# Antibody Fv substitutions against a Pleosporales tautomerase cis-CaaD-like domain-containing protein

Target (residues cited without a prefix): MVFNVLEPALTRYISLREDLEGFLRDKYGQDHPNFDFEVEHDCDRWTFEAPEKVNDKDILRLIDELQAKGQPGQVAGY

Starting Fv (heavy chain H: and light chain L:, each numbered sequentially): VH: QVQLVESGPGRVKPSQTLSLTCTVSGDSISDDLILLNWIRQPAGKELEWIGRIFLEDRTRYNPSLKSRVTISVDRSKNEFSLTLNSVTAADTAVYFCGRAHYLFEIDYWGQGTLVTVSS VL: AIQMTQSPSTLSASVGDRVTITCRASQDLHLNVAWYQQKPGKAPKLLIYDTKKLQSGVPTRFSGSGSGTEFTLTISSLQPDDFASYYCQQHRQPWTFGRGTKVEIK

All structures and binding effects described here are computed, not measured.

## Design 1: L:Gln93 to Arg

Replacing L:Gln93 in CDR-L3 with Arg lowers computed binding. The glutamine packs against Gln67 and Tyr78, whereas the longer, charged arginine lies against the loop residues Gly70 and Gln71 and finds no acidic partner. H:Glu105 gains a hydrogen bond to Tyr13, but H:Arg60 loses one to the Tyr78 backbone. The starting Fv remains the incumbent, the best design so far.

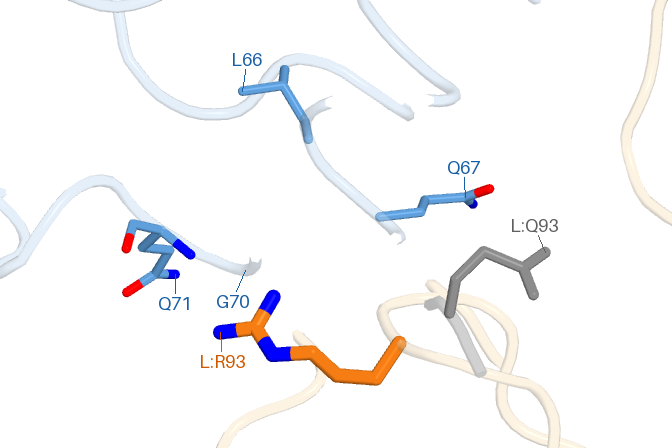
L:Gln93 to Arg near Gln67, Gly70 and Gln71, with the old binder laid onto the new pose, the old side chain gray, the new one orange and target residues blue. Throughout, dashed lines are the polar contacts of just the one model drawn; the text goes by what most predictions agree on, which may be fewer bonds.

## Design 2: H:Asp32 to Glu

With Glu in place of H:Asp32 in CDR-H1, computed binding is essentially unchanged. Either acid packs against Lys57 and forms a salt bridge with it, so the flexible lysine appears to accommodate the extra methylene. H:Phe54 loses its contact with Leu60, and the substitution is not kept.

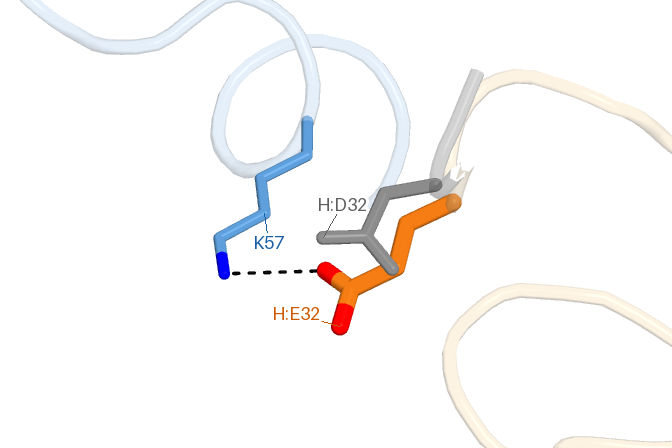
H:Asp32 to Glu beside Lys57.

## Design 3: H:Arg58 to Leu and H:Arg60 to His

Computed binding goes down when H:Arg58 becomes Leu and H:Arg60 becomes His. In the incumbent, both CDR-H2 arginines pair with Asp64. H:Arg58 also pairs with Glu65, and H:Arg60 hydrogen-bonds to the Tyr78 backbone. The variant cannot be placed reliably, but removing positive charge opposite this acidic patch is a plausible cause. Neither substitution is retained.

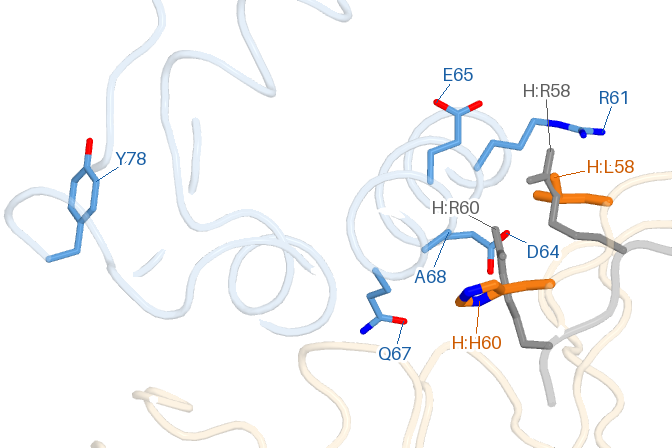
H:Arg58 to Leu and H:Arg60 to His, with Arg61, Asp64, Glu65 and Tyr78.

## Design 4: H:Arg58 to Leu

On its own, H:Arg58 to Leu also reduces computed binding. The pose is again uncertain. Leucine would relieve the like-charge approach to Arg61, but it cannot form salt bridges with Asp64 and Glu65, which apparently matter more. The incumbent stands.

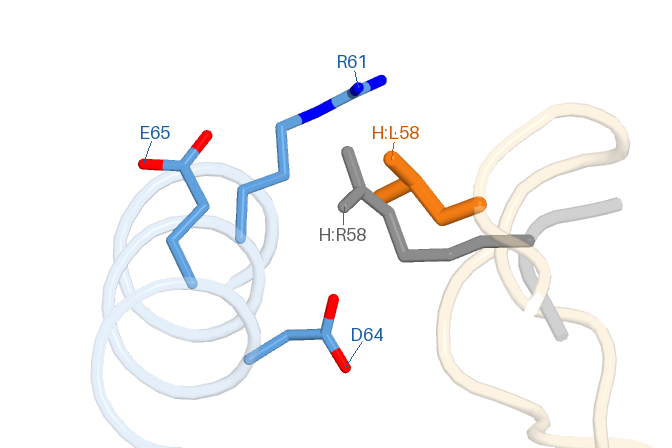
H:Arg58 to Leu near Arg61, Asp64 and Glu65.

## Design 5: H:Phe54 to Tyr and L:Pro94 to Arg

Combining H:Phe54 to Tyr with L:Pro94 to Arg sends computed binding sharply down. In the incumbent, the CDR-H2 phenylalanine rests on Leu60 and Asp64, and the CDR-L3 proline on Val75 and Tyr78. The substitutions add a hydroxyl and a charge to these packing sites. With no dependable pose, their effects cannot be separated, and both are discarded.

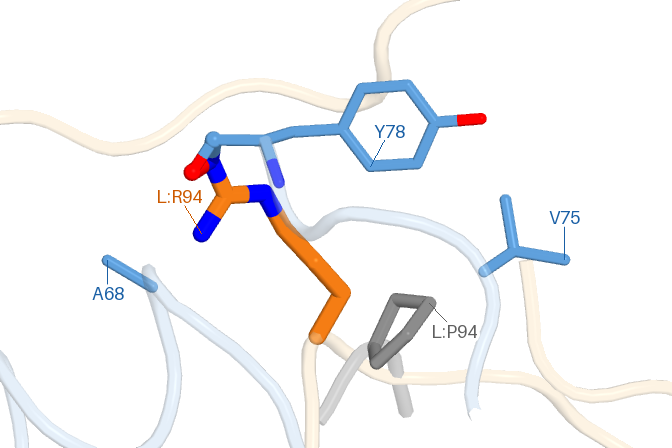
L:Pro94 to Arg, with Ala68, Val75 and Tyr78.

## Design 6: L:Asp50 to Lys

Changing L:Asp50 in CDR-L2 to Lys brings computed binding down. The aspartate packs against Arg12 and forms a salt bridge with it. The variant's placement is uncertain, but lysine would probably turn that attraction into repulsion. The aspartate stays.

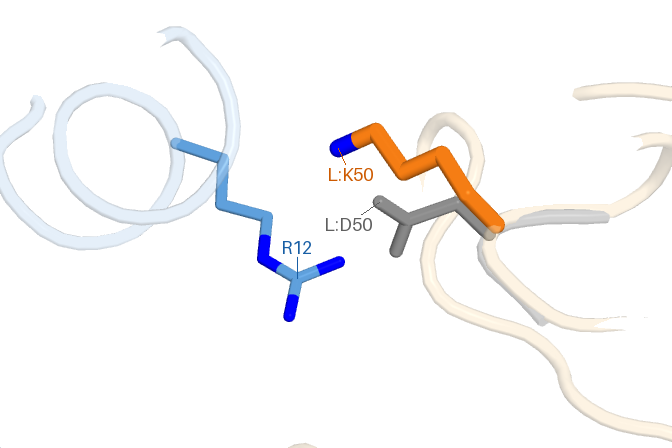
L:Asp50 to Lys beside Arg12, with the variant laid onto the earlier design's pose.

## Design 7: H:Leu33 to Val

Computed binding goes up when H:Leu33 in CDR-H1 is shortened to Val. Leucine contacts Asp56 and Lys57, while valine contacts Asp56 and the hydrophobic Leu60. H:Leu35 and H:Tyr102 also come to rest on Leu60, and H:Arg52 gains a hydrogen bond to Gln67.

The smaller side chain may let the heavy chain settle more closely around Leu60. That seems to outweigh the loss of the H:Asp32 salt bridge to Lys57 and of H:Arg58 packing on Arg61. This design becomes the incumbent, and H:Val33 is carried forward.

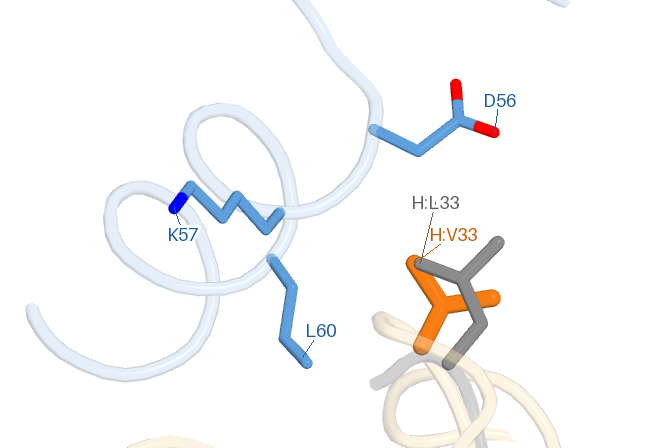
H:Leu33 to Val among Asp56, Lys57 and Leu60.

## Design 8: H:Arg58 to Tyr and L:Arg92 to Ile

Pairing H:Arg58 to Tyr with L:Arg92 to Ile produces a large drop in computed binding. Tyrosine reaches Asp64 and Glu65, but through hydrogen bonds instead of salt bridges. In CDR-L3, L:Arg92 hydrogen-bonds to Ser15 and the Arg12 backbone, and through its own backbone to Gln67; isoleucine only grazes Gln67 and Gln71. The pose shifts, and H:Leu35 leaves Leu60. Either substitution could be responsible, and neither is kept.

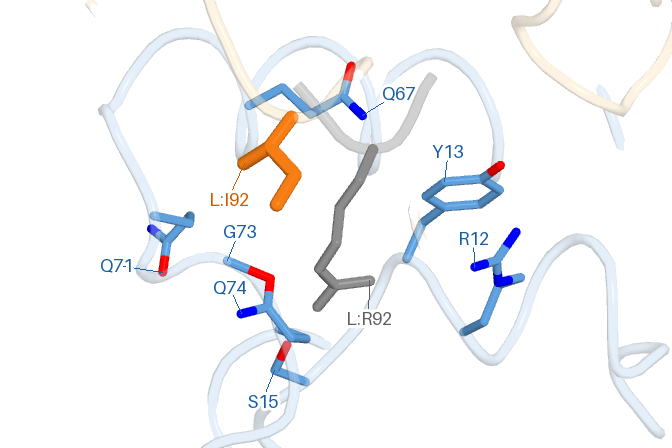
L:Arg92 to Ile, with Arg12, Ser15, Gln67 and Gln71.

## Design 9: L:Arg92 to Tyr

With L:Arg92 changed to Tyr, computed binding falls steeply. The ring packs on Gln71 and reproduces none of the arginine's hydrogen bonds. The heavy chain also loses packing on Leu10, Leu60 and Gln67. As isoleucine lacks those bonds too, this position seems to need a long, flexible donor that can reach Arg12 and Ser15. The arginine is retained.

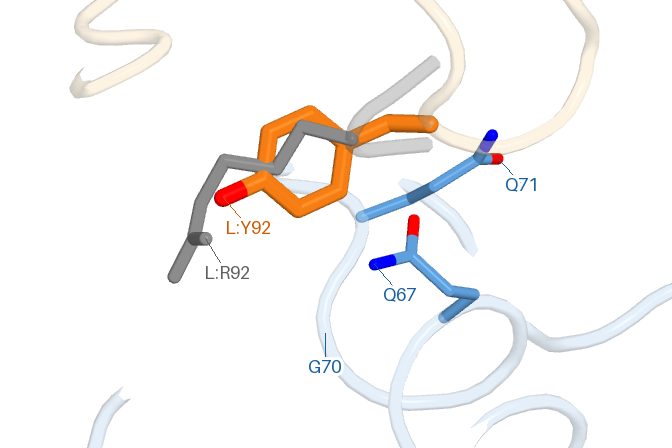
L:Arg92 to Tyr near Gln67, Gly70 and Gln71, with the old binder laid onto the new pose.

## Design 10: H:Phe104 to Trp

Enlarging H:Phe104 in CDR-H3 to Trp decreases computed binding. Phenylalanine sits against Ala9, Leu10 and Tyr13 on one target helix. Tryptophan keeps Tyr13 but otherwise moves to Leu60, Ile63 and Asp64 on the other. Its neighbor H:Leu103 loses both packing and a backbone hydrogen bond with Tyr13, suggesting that the larger ring fits poorly at the original site. The incumbent is unchanged.

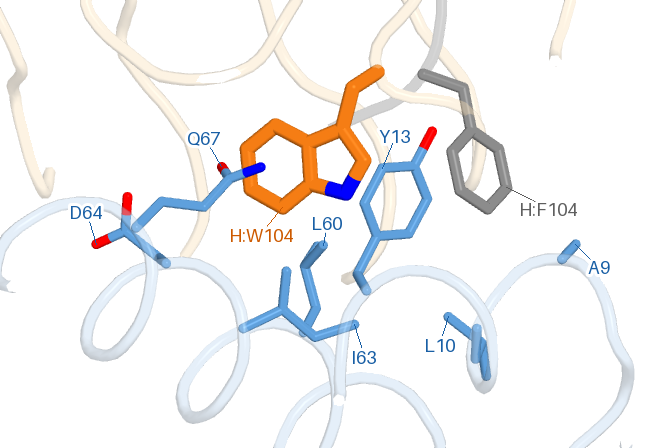
H:Phe104 to Trp, with Ala9, Leu10, Tyr13, Leu60, Ile63 and Asp64.

## Design 11: H:Arg58 to Asp

Reversing the charge of H:Arg58 with Asp drives computed binding far down. No trustworthy pose emerges. Aspartate might complement Arg61, but it would also face Asp64 and Glu65. As with leucine and tyrosine, the salt bridges become impossible, and here repulsion probably adds to the cost. The substitution is dropped.

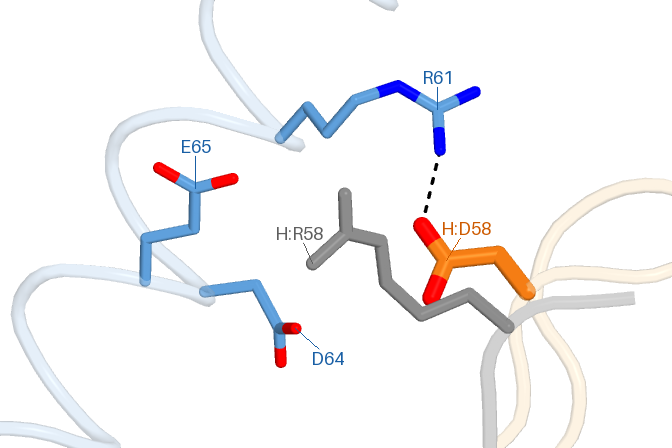
H:Arg58 to Asp near Arg61, Asp64 and Glu65.

## Design 12: H:Tyr102 to Leu and L:Gln93 to Lys

A large fall in computed binding follows H:Tyr102 to Leu together with L:Gln93 to Lys. The CDR-H3 tyrosine bridges the helices, touching Leu10, Asp56, Leu60 and Ile63, while the smaller leucine reaches only Leu10. Lysine gives up the backbone hydrogen bond from L:Gln93 to Gln67 and lies against Gly70, much as arginine does in design 1. The pose moves, and added salt bridges to Arg12 and Lys57 do not compensate. Both substitutions may contribute, and both are set aside.

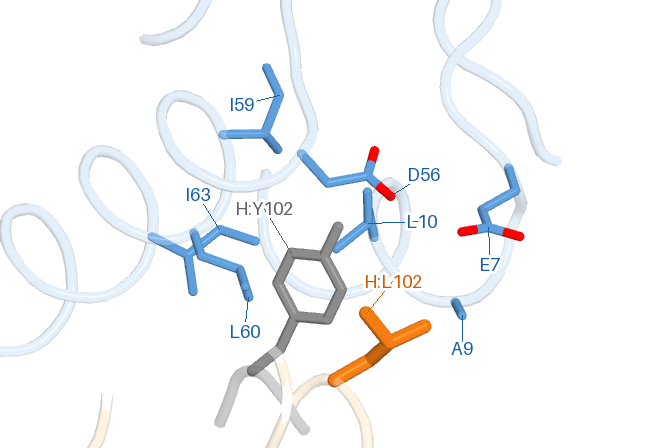
H:Tyr102 to Leu, with Leu10, Asp56, Leu60 and Ile63.

## Design 13: H:Arg58 to Leu and L:Leu31 to Gly

When H:Arg58 to Leu is combined with L:Leu31 to Gly, computed binding goes down markedly. H:Leu58 packs on Arg61 but leaves Asp64 and Glu65 without this partner. In CDR-L1, L:Leu31 rests against Arg12, whereas glycine makes no persistent contact. The binder repositions and loses the hydrogen bond from H:Arg52 to Gln67. The drop exceeds that in design 4, but the background differs, so the glycine's share is unclear. The incumbent holds.

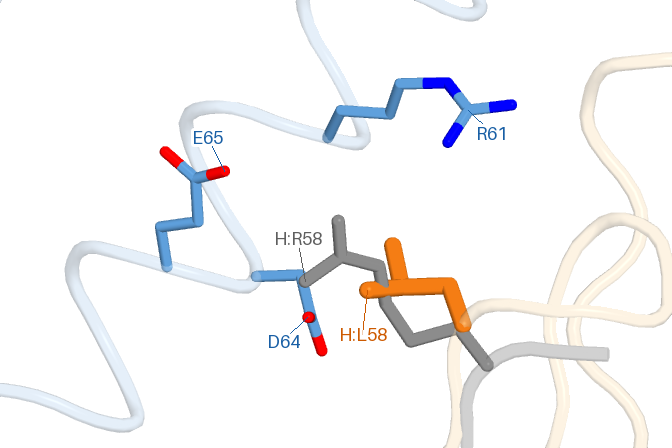
H:Arg58 to Leu in the double variant, with Arg61, Asp64 and Glu65.

## Design 14: L:His91 to Ile

Substituting Ile for L:His91 in CDR-L3 greatly lowers computed binding. Histidine hydrogen-bonds to Tyr13 through its side chain and its backbone, but isoleucine only brushes Tyr13 and Gln67. The pose changes, H:Leu103 loses its own hydrogen bond to Tyr13, and H:Tyr102 leaves Leu60. Tyr13 appears to need a polar partner here, and isoleucine is not adopted.

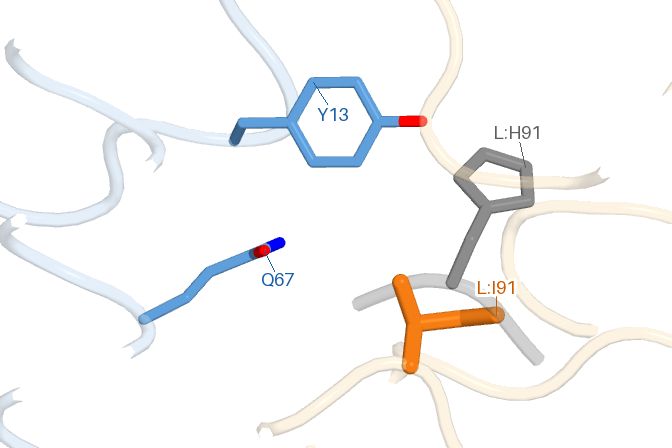
L:His91 to Ile beside Tyr13 and Gln67.

## Design 15: L:His91 to Asp and L:Pro94 to Leu

With L:His91 changed to Asp and L:Pro94 to Leu, computed binding goes up. Aspartate, unlike isoleucine, keeps a side-chain hydrogen bond to Tyr13. It also packs on that residue, and its backbone now bonds to Gln67. L:Pro94 packs on Gln67 and Tyr78, while leucine packs on Gln67 and Ala68 and adds a backbone-to-backbone hydrogen bond with Gln67. That bond may rely on the amide hydrogen that proline lacks, although freeing the amide is evidently not enough in design 5.

Elsewhere, H:Asp32 regains its salt bridge to Lys57 and H:Glu105 pairs with Arg12, while H:Leu35 leaves Leu60. Neither substitution is tested alone, so the gain belongs to the pair, and both are kept.

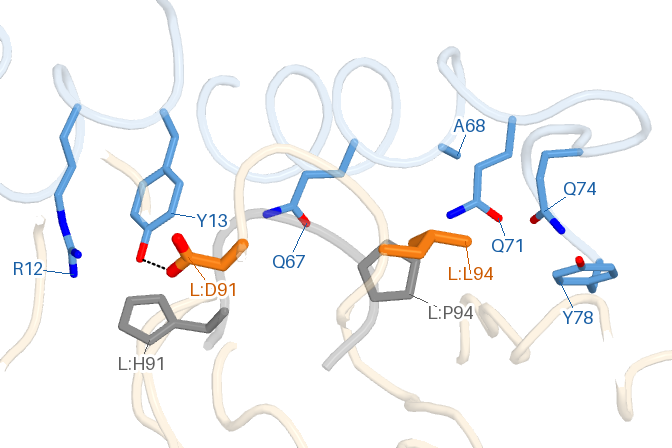
L:His91 to Asp and L:Pro94 to Leu, with Tyr13, Gln67, Ala68 and Tyr78.

## Final design

Design 15 is the best overall, carrying H:Leu33 to Val, L:His91 to Asp and L:Pro94 to Leu. Its computed binding is far above that of the starting Fv, and its interface is predicted with moderate confidence.

Final Fv: VH: QVQLVESGPGRVKPSQTLSLTCTVSGDSISDDVILLNWIRQPAGKELEWIGRIFLEDRTRYNPSLKSRVTISVDRSKNEFSLTLNSVTAADTAVYFCGRAHYLFEIDYWGQGTLVTVSS VL: AIQMTQSPSTLSASVGDRVTITCRASQDLHLNVAWYQQKPGKAPKLLIYDTKKLQSGVPTRFSGSGSGTEFTLTISSLQPDDFASYYCQQDRQLWTFGRGTKVEIK

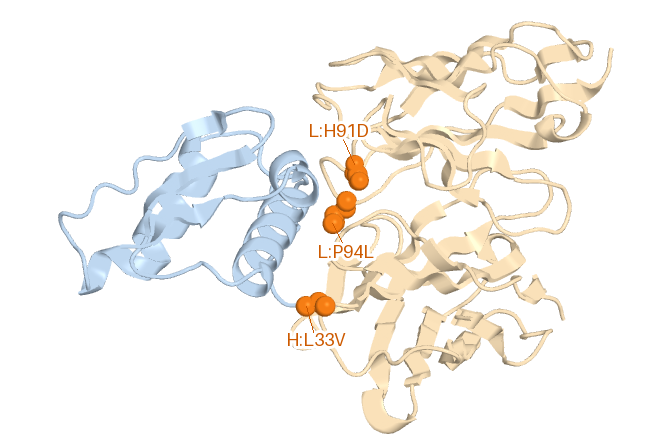
The final complex, with the target pale blue, the binder pale orange and the side chains that differ from the start as orange spheres.

## What the predictions favor

The predictions favor a binder that spans the target helices bearing Leu10 and Leu60. Their hydrophobic surface suits a compact H:Val33, H:Phe104 on Ala9, Leu10 and Tyr13, and probably the bridging ring of H:Tyr102. H:Phe54, H:Leu55 and H:Leu103 complete the packing around Leu60.

Around this core, complementary charge is preferred. H:Arg58, alongside H:Arg52 and H:Arg60, faces the Asp64 and Glu65 patch, while acids at H:32, H:56, H:105 and L:50 face Lys57, Arg61 and Arg12. CDR-L3 needs hydrogen-bonding partners for Tyr13 and Ser15, best supplied here by L:Asp91, in combination with L:Leu94 against Gln67, and by L:Arg92.

The predictions disfavor removing or reversing the charge at H:58, positive charge at L:50 or L:93, Ile at L:91, Ile or Tyr at L:92, and a larger ring at H:104. An added salt bridge is not sufficient by itself, since the pairing of H:Glu105 with Arg12 also appears in designs whose computed binding falls sharply.